# Mutating a minibinder against an NlpC/P60 domain protein

The target is an NlpC/P60 domain-containing protein from Hyphomicrobiales.

Target sequence: MRPTPFITYSMIRGFHDNTVSMEAGVRDLSRSPIEIPPQFWGVRYKGEHLPGARGVRGVEGGANCQQYAYSILRHFGFEVPDFRSSNLWDETAHTAVSKDMKPLDLVLLNGEPRSFGAHVGLSLGQRLVLHLSRRIGFPTIETLEQMQSRDEYRFLIGFKTVLVRREQR

Starting minibinder: MSKEVEEIEKILKEIRELVKELKEVRAKGDDDEKEDKLIVKILYLFHKVIVKLVKYTDKISKEEMEKLIDKADELQNEAQQ

All structures and outcomes here are computed predictions, and none has been tested experimentally.

## His47→Met, Lys55→His and Met65→Gly

Assume the binder receives His47→Met, Lys55→His and Met65→Gly. Is binding predicted to drop? Yes, it is, so the starting design remains the current lead.

Met47 keeps the histidine's neighbours, but its side chain cannot hydrogen-bond to the backbone of target Ile36. Gly65 has no side chain to rest against target His16. His55 reaches target Pro33, which apparently does not compensate.

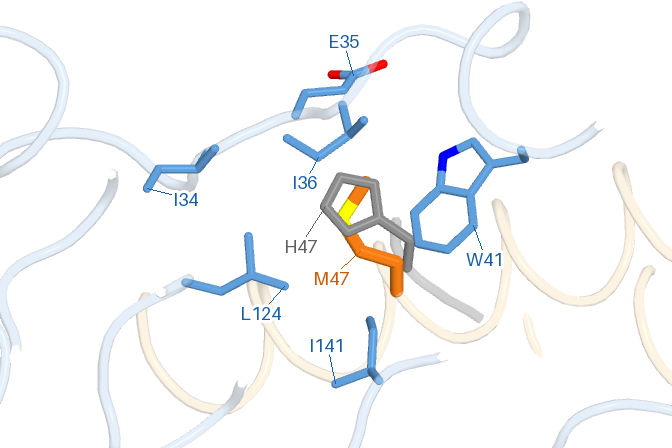
His47→Met, with the old side chain in gray, the new one in orange, and target residues including Glu35, Ile36 and Trp41 in blue. In every panel, a dashed line is a polar contact in that particular model; the text counts only contacts that most of the models share.

## Met65→Phe

Up, down or flat: where does Met65→Phe send predicted binding? Up, and this variant becomes the current lead.

On the binder's third helix, methionine lies against target His16. Phenylalanine keeps that contact and extends to target Ile12 and Arg13. Its broad, rigid ring probably covers this patch more fully than a slender, flexible chain can.

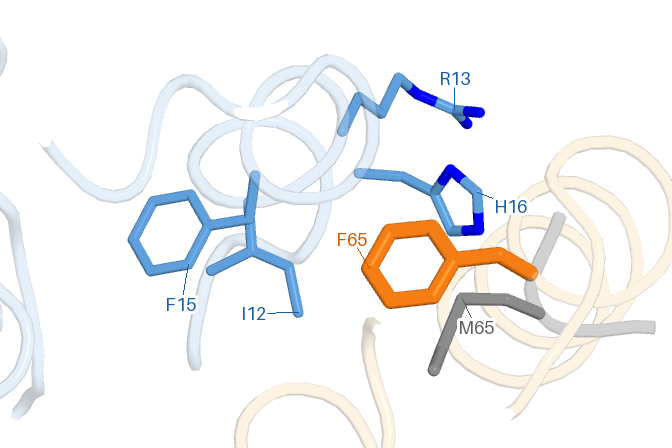
Met65→Phe beside target Ile12, Arg13, Phe15 and His16.

## Ile69→Met

Would Ile69→Met help or hurt the modelled interaction? It hurts, so Ile69 stays.

Both side chains meet target Tyr9, Ile12 and Arg13, and Met69 adds a hydrogen bond from its backbone to that arginine. Farther away, binder Arg26 and Asp36 lose contacts at the target's N-terminus. The local contacts don't explain the drop, though methionine's flexibility may make it costlier to hold in place.

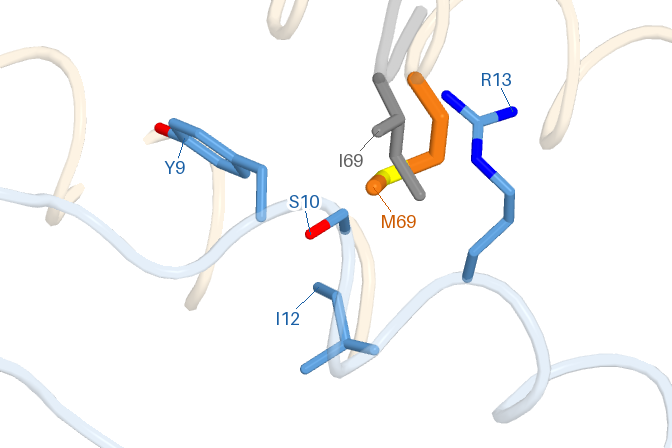
Ile69→Met beside target Tyr9, Ile12 and Arg13.

## Asp36→Glu, Leu43→Met and Asp73→Trp

Is it true that Asp36→Glu, Leu43→Met and Asp73→Trp leave binding unaffected? No, it is predicted to drop, and the variant is set aside.

On the binder's second helix, the longer Glu36 trades a salt bridge with target Arg2 for one with Arg44. Met43 keeps target Trp41 but exchanges Pro5 and Ile7 for Phe138. Trp73, despite its bulk, only grazes target Tyr9. The loss cannot be assigned to any one mutation.

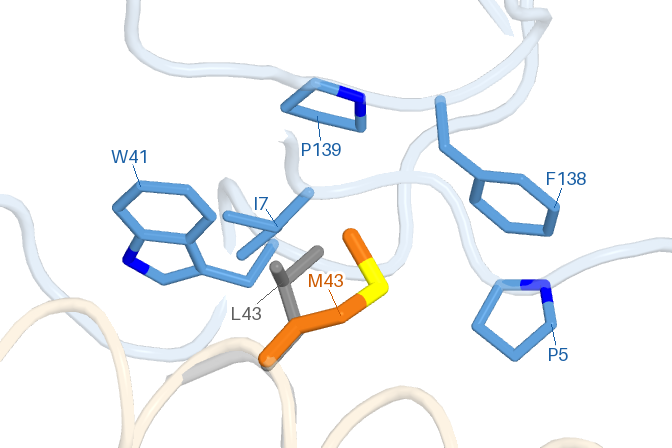
Leu43→Met among target Pro5, Ile7, Trp41 and Phe138.

## Phe46→Val, Val51→Ile and Phe65→Asp

Suppose Phe46→Val, Val51→Ile and Phe65→Asp are introduced. Is binding predicted to fall? Yes, and the current lead stands.

Asp65 retains target His16 but loses Ile12 and Arg13, plausibly because a short, charged side chain covers nonpolar surface poorly. Val46 loses its backbone hydrogen bond to target Tyr9, and Ile51 no longer meets target Glu35.

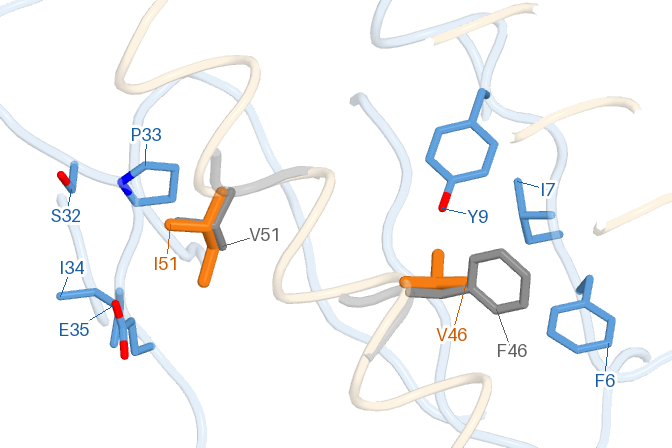
Val51→Ile and Phe46→Val with target Ile7, Tyr9, Pro33 and Glu35.

## Tyr44→Leu and Phe46→Ile

Does predicted binding go up, go down or stay flat with Tyr44→Leu and Phe46→Ile? Far down, so neither is kept.

Both remove rings from the binder's second helix. Tyr44 spans target Pro38 and Trp41, whereas leucine reaches only the tryptophan. Aromatic rings stack well against proline, so that loss may matter. Ile46 still touches target Tyr9, but its backbone no longer hydrogen-bonds to it.

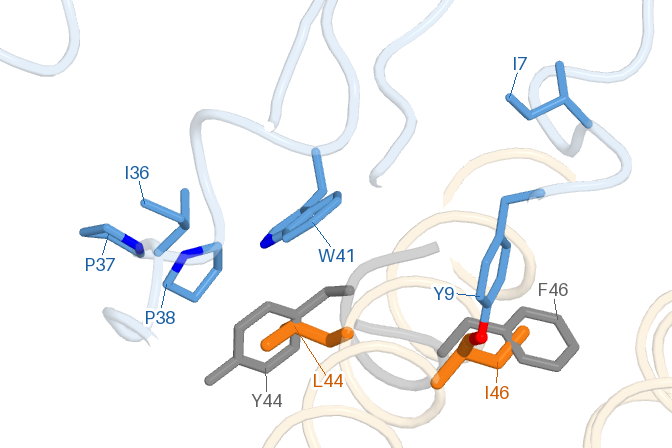
Tyr44→Leu and Phe46→Ile with target Tyr9, Pro38 and Trp41.

## Phe46→Leu and Ile50→Leu

Would Phe46→Leu and Ile50→Leu help or hurt? They are predicted to help greatly, and both enter the current lead.

Leu46 preserves the hydrogen bond from its backbone to target Tyr9 and adds contact with target Ile7. Ile50 already meets those residues, and Leu50 extends to target Ile12 and Leu128 too. Binder Asp36, Ile39 and Val40 also settle against target Phe138.

Leucine branches farther from the backbone than isoleucine, which may fit this hydrophobic surface better, but the credit belongs to the pair.

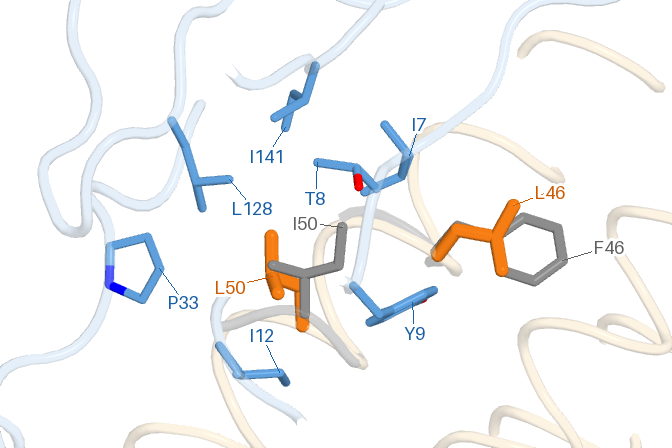
Ile50→Leu and Phe46→Leu with target Ile7, Tyr9, Ile12 and Leu128.

## Thr57→Asn, Asp73→Ile and Gln80→His

Is binding unaffected by Thr57→Asn, Asp73→Ile and Gln80→His? No, it is predicted to fall sharply, and the current lead holds.

Binder Asp73 now forms a salt bridge with target Arg13. Uncharged isoleucine cannot, and leans on target Tyr9 instead. Asn57 loses threonine's contact with target Phe15, while His80 shifts a hydrogen bond from the backbone of target Thr4 to that of Pro5.

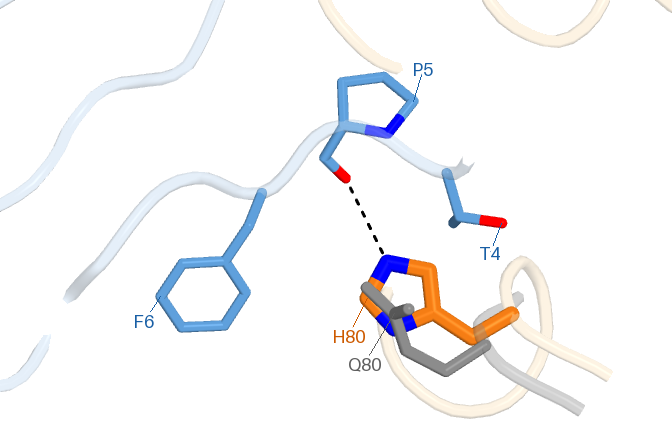
Gln80→His beside target Thr4, Pro5 and Phe6.

## Asp32→Gln, Tyr44→Phe and Asp73→Leu

Assume Asp32→Gln, Tyr44→Phe and Asp73→Leu are made together. Is binding predicted to drop? Yes, steeply, so none is carried forward.

Phe44 preserves the ring contacts with target Pro38 and Trp41. The other mutations each remove a negative charge and its salt bridge: position 32 with target Arg2, and position 73 with target Arg13. Lost charge pairing is a plausible cause, although the bridges need not matter equally.

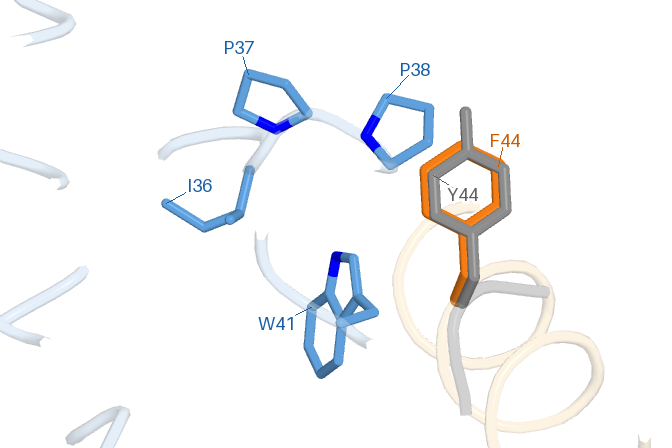
Tyr44→Phe beside target Pro37, Pro38 and Trp41.

## His47→Phe

Up, down or flat: how does His47→Phe move computed binding? Down, and the current lead keeps its histidine.

Phenylalanine retains target Glu35, Ile36 and Trp41 and adds Ile141. However, it has no ring nitrogen to hydrogen-bond with the backbone of target Ile36. In this setting, the added nonpolar contact seems too little to repay that loss.

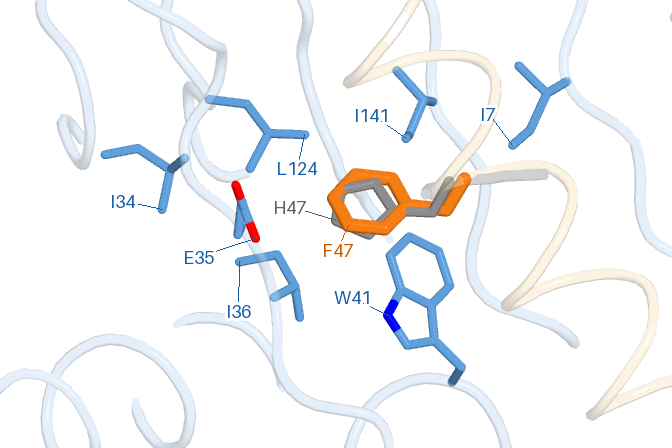
His47→Phe among target Glu35, Ile36, Trp41 and Ile141.

## Phe65→Tyr and Ile69→Val

Would Phe65→Tyr and Ile69→Val help or hurt the predicted interaction? They hurt badly, and both are dropped.

Tyr65 gains a hydrogen bond to the backbone of target Ile12 and swaps target Phe15 for Arg13. The smaller Val69 keeps isoleucine's partners. These local changes hardly explain so large an effect. Distant losses, including binder Leu46 against target Ile7, suggest the binder sits differently.

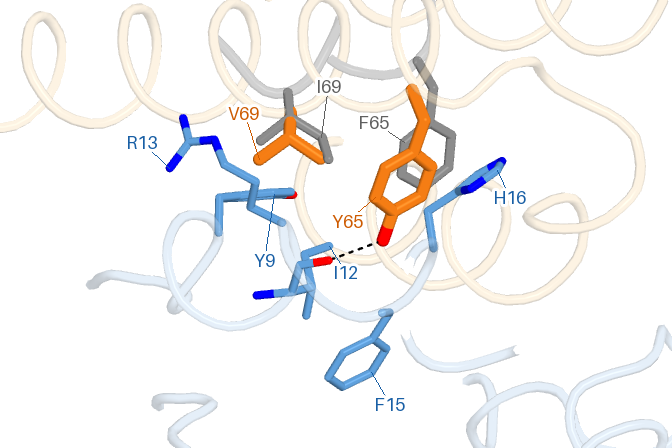
Phe65→Tyr and Ile69→Val with target Tyr9, Ile12, Arg13 and His16.

## Arg26→Ala, His47→Asn and Phe65→Trp

Is it true that Arg26→Ala, His47→Asn and Phe65→Trp make no difference? No, predicted binding drops a long way, and the current lead is unchanged.

Ala26, on the binder's first helix, gives up a hydrogen bond to target Thr4. Asn47 still bonds to the backbone of target Ile36 but loses the ring's snug fit against Glu35 and Ile36. Trp65 adds target Arg13, while the second helix loses contacts with target Phe138.

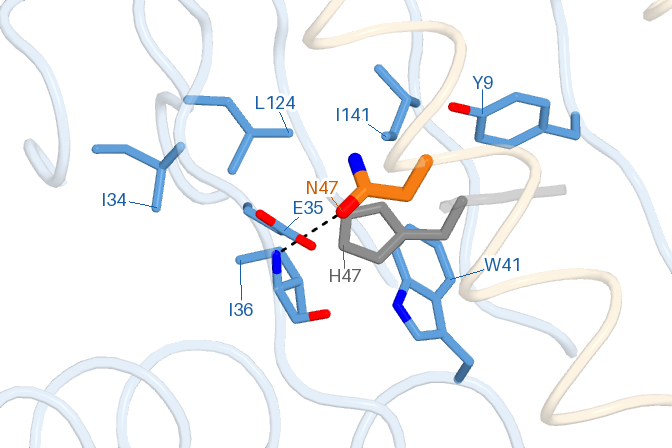
His47→Asn among target Glu35, Ile36 and Trp41.

## Val51→Trp and Phe65→Asn

Suppose the binder carries Val51→Trp and Phe65→Asn. Is binding expected to drop? Yes, by a large margin, so the variant is discarded.

Trp51 spreads beyond target Glu35 to Pro33 and Ile34. Asn65, however, only skims target Ile12 and Arg13, where phenylalanine covers Ile12, Phe15 and His16. As with aspartate, a small polar residue seems to leave that patch poorly covered.

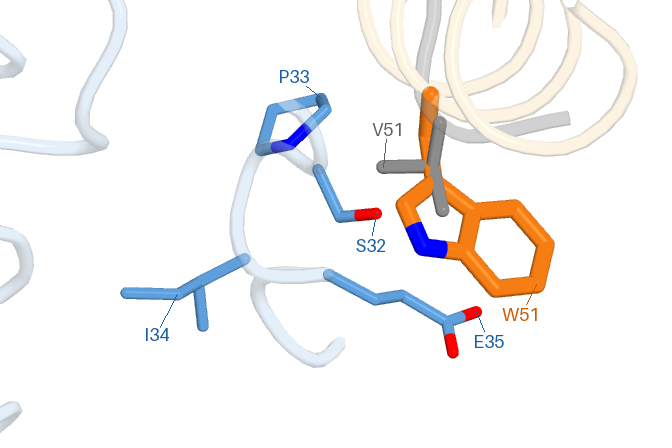
Val51→Trp beside target Pro33, Ile34 and Glu35.

## Val54→Met, Ile60→Arg and Ala72→Leu

Is predicted binding up, down or flat after Val54→Met, Ile60→Arg and Ala72→Leu? Sharply down, and none is retained.

Met54 leaves target Ser32 and reaches Gln126 and Leu128. In the binder's loop, Arg60 loses the hydrogen bond from its backbone to target His16. Leu72 adds bulk against target Tyr9 without finding new partners. The larger side chains may crowd the interface, since binder Leu43 also loses target Ile7 and Trp41.

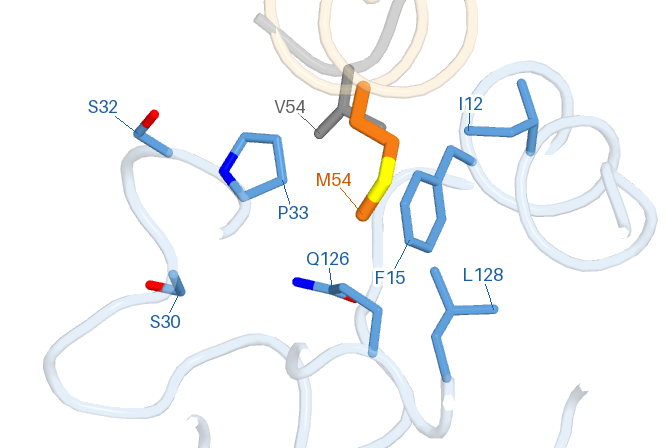
Val54→Met among target Phe15, Pro33, Gln126 and Leu128.

## Asp32→Ile

Would Asp32→Ile help or hurt? Neither, really: predicted binding is about level, and the current lead stays.

Asp32 holds target Arg2 through a salt bridge and a backbone hydrogen bond, while isoleucine merely brushes it. That pairing appears dispensable, perhaps because water competes well for charges near the end of a chain.

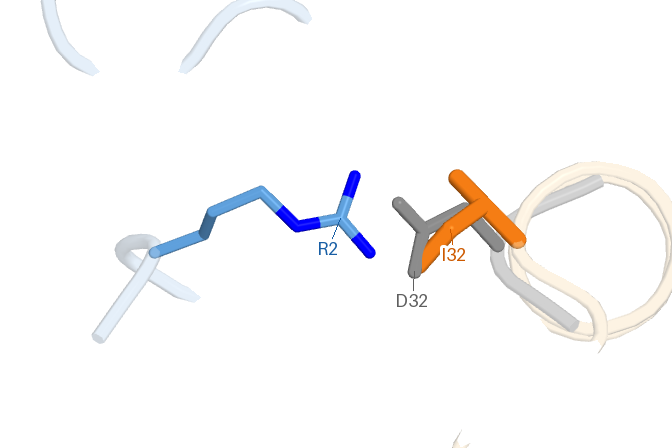
Asp32→Ile beside target Arg2.

## Val40→Gly, His47→Phe and Asp73→Glu

Do Val40→Gly, His47→Phe and Asp73→Glu leave binding unaffected? No, it is predicted to rise, and this variant becomes the current lead.

Gly40 largely surrenders valine's contacts with target Trp41, Gly42 and Phe138. Phe47 again loses histidine's hydrogen bond, but now adds target Pro33 and Leu124 as well as Ile141. Glu73 maintains the salt bridge to target Arg13, and binder Lys55 gains one with target Glu35.

His47→Phe alone is unfavorable, so its companions matter. Removing bulk at position 40 may let the ring settle deeper, though no variant isolates that effect.

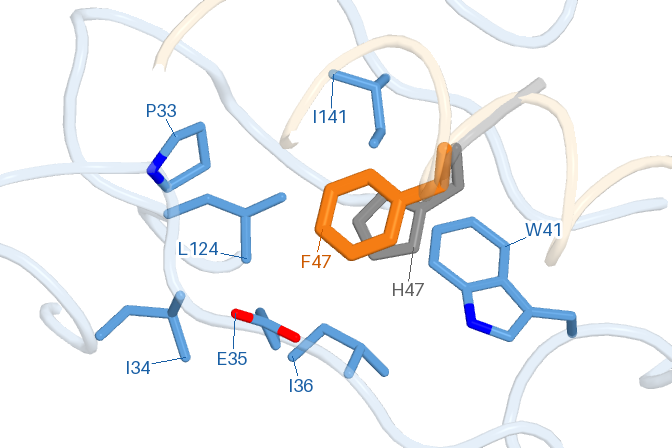
His47→Phe among target Pro33, Ile36, Trp41, Leu124 and Ile141.

## Ile69→Asp and Glu73→Leu

Assume Ile69→Asp and Glu73→Leu are introduced. Is binding predicted to weaken? Yes, so the current lead remains.

Asp69 hydrogen-bonds to target Tyr9 and the backbone of Ile12 and Arg13, but shielding its charge from water probably carries a cost. Leu73 touches target Met11 and forfeits the salt bridge to Arg13.

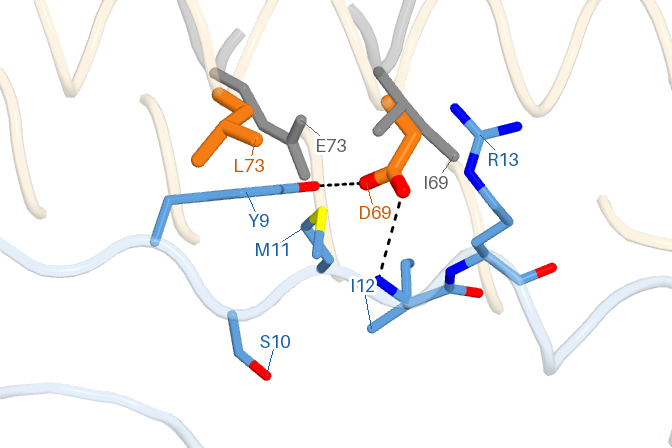
Ile69→Asp and Glu73→Leu with target Tyr9, Met11, Ile12 and Arg13.

## Gly40→Val and Gln76→Met

Up, down or flat: what do Gly40→Val and Gln76→Met do to modelled binding? Down, and neither is kept.

Val40 recovers its old contacts, yet binder Phe47 loses target Pro33 and binder Tyr44 loses target Pro37. This fits the idea that glycine permits a closer approach. But Met76, while gaining target Tyr9, also loses glutamine's hydrogen bond to the backbone of target Ile7, so either mutation could be responsible.

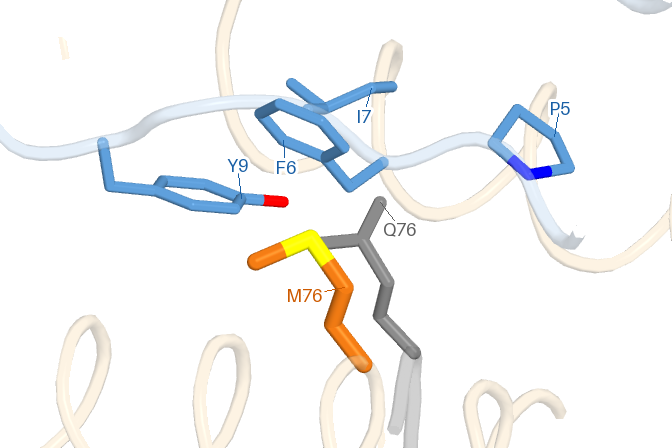
Gln76→Met beside target Phe6, Ile7 and Tyr9.

## The final design

The best design combines Val40→Gly, Phe46→Leu, His47→Phe, Ile50→Leu, Met65→Phe and Asp73→Glu. It is predicted to bind far better than the start, and its interface is modelled with confidence.

Final sequence: MSKEVEEIEKILKEIRELVKELKEVRAKGDDDEKEDKLIGKILYLLFKVLVKLVKYTDKISKEEFEKLIDKAEELQNEAQQ

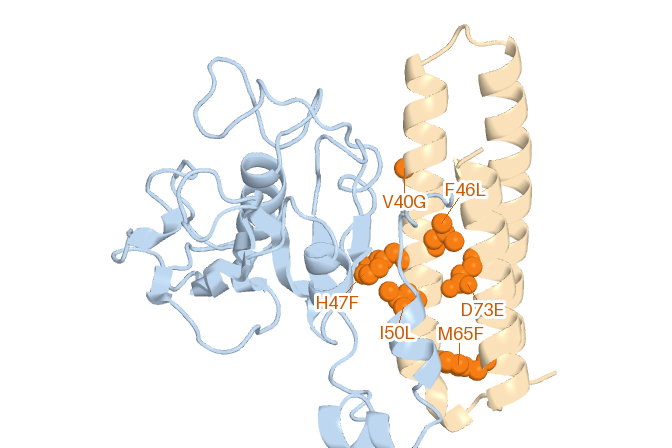
The final complex, with the target in pale blue, the binder in pale orange and side chains that differ from the start as orange spheres.

## What this target wants from a binder

The predictions favor a largely hydrophobic face built from the binder's second and third helices. Leucines at 46 and 50 together cover target Ile7, Tyr9 and Ile12, and an aromatic ring at 44 spans target Pro38 and Trp41. Phenylalanine at 65, the only gain traced to a single mutation, joins Ile69 against the target's stretch from Tyr9 to His16. Position 47 favors a ring: histidine in the original setting, or phenylalanine when accompanied by Gly40 and Glu73.

Around that core, the favored design keeps an acid at 73 for target Arg13, glutamine at 76 for the backbone of target Ile7, and Thr57 and Ile60 beside target His16. The evidence for these comes from combined mutations. The acid at binder position 32 appears optional.

The predictions disfavor methionine at 69 and, less conclusively, small or polar residues at 65, valine or aspartate at 69, and hydrophobic residues at 73. Extra bulk is no reliable gain, since a side chain can reach new partners while contacts elsewhere slip away.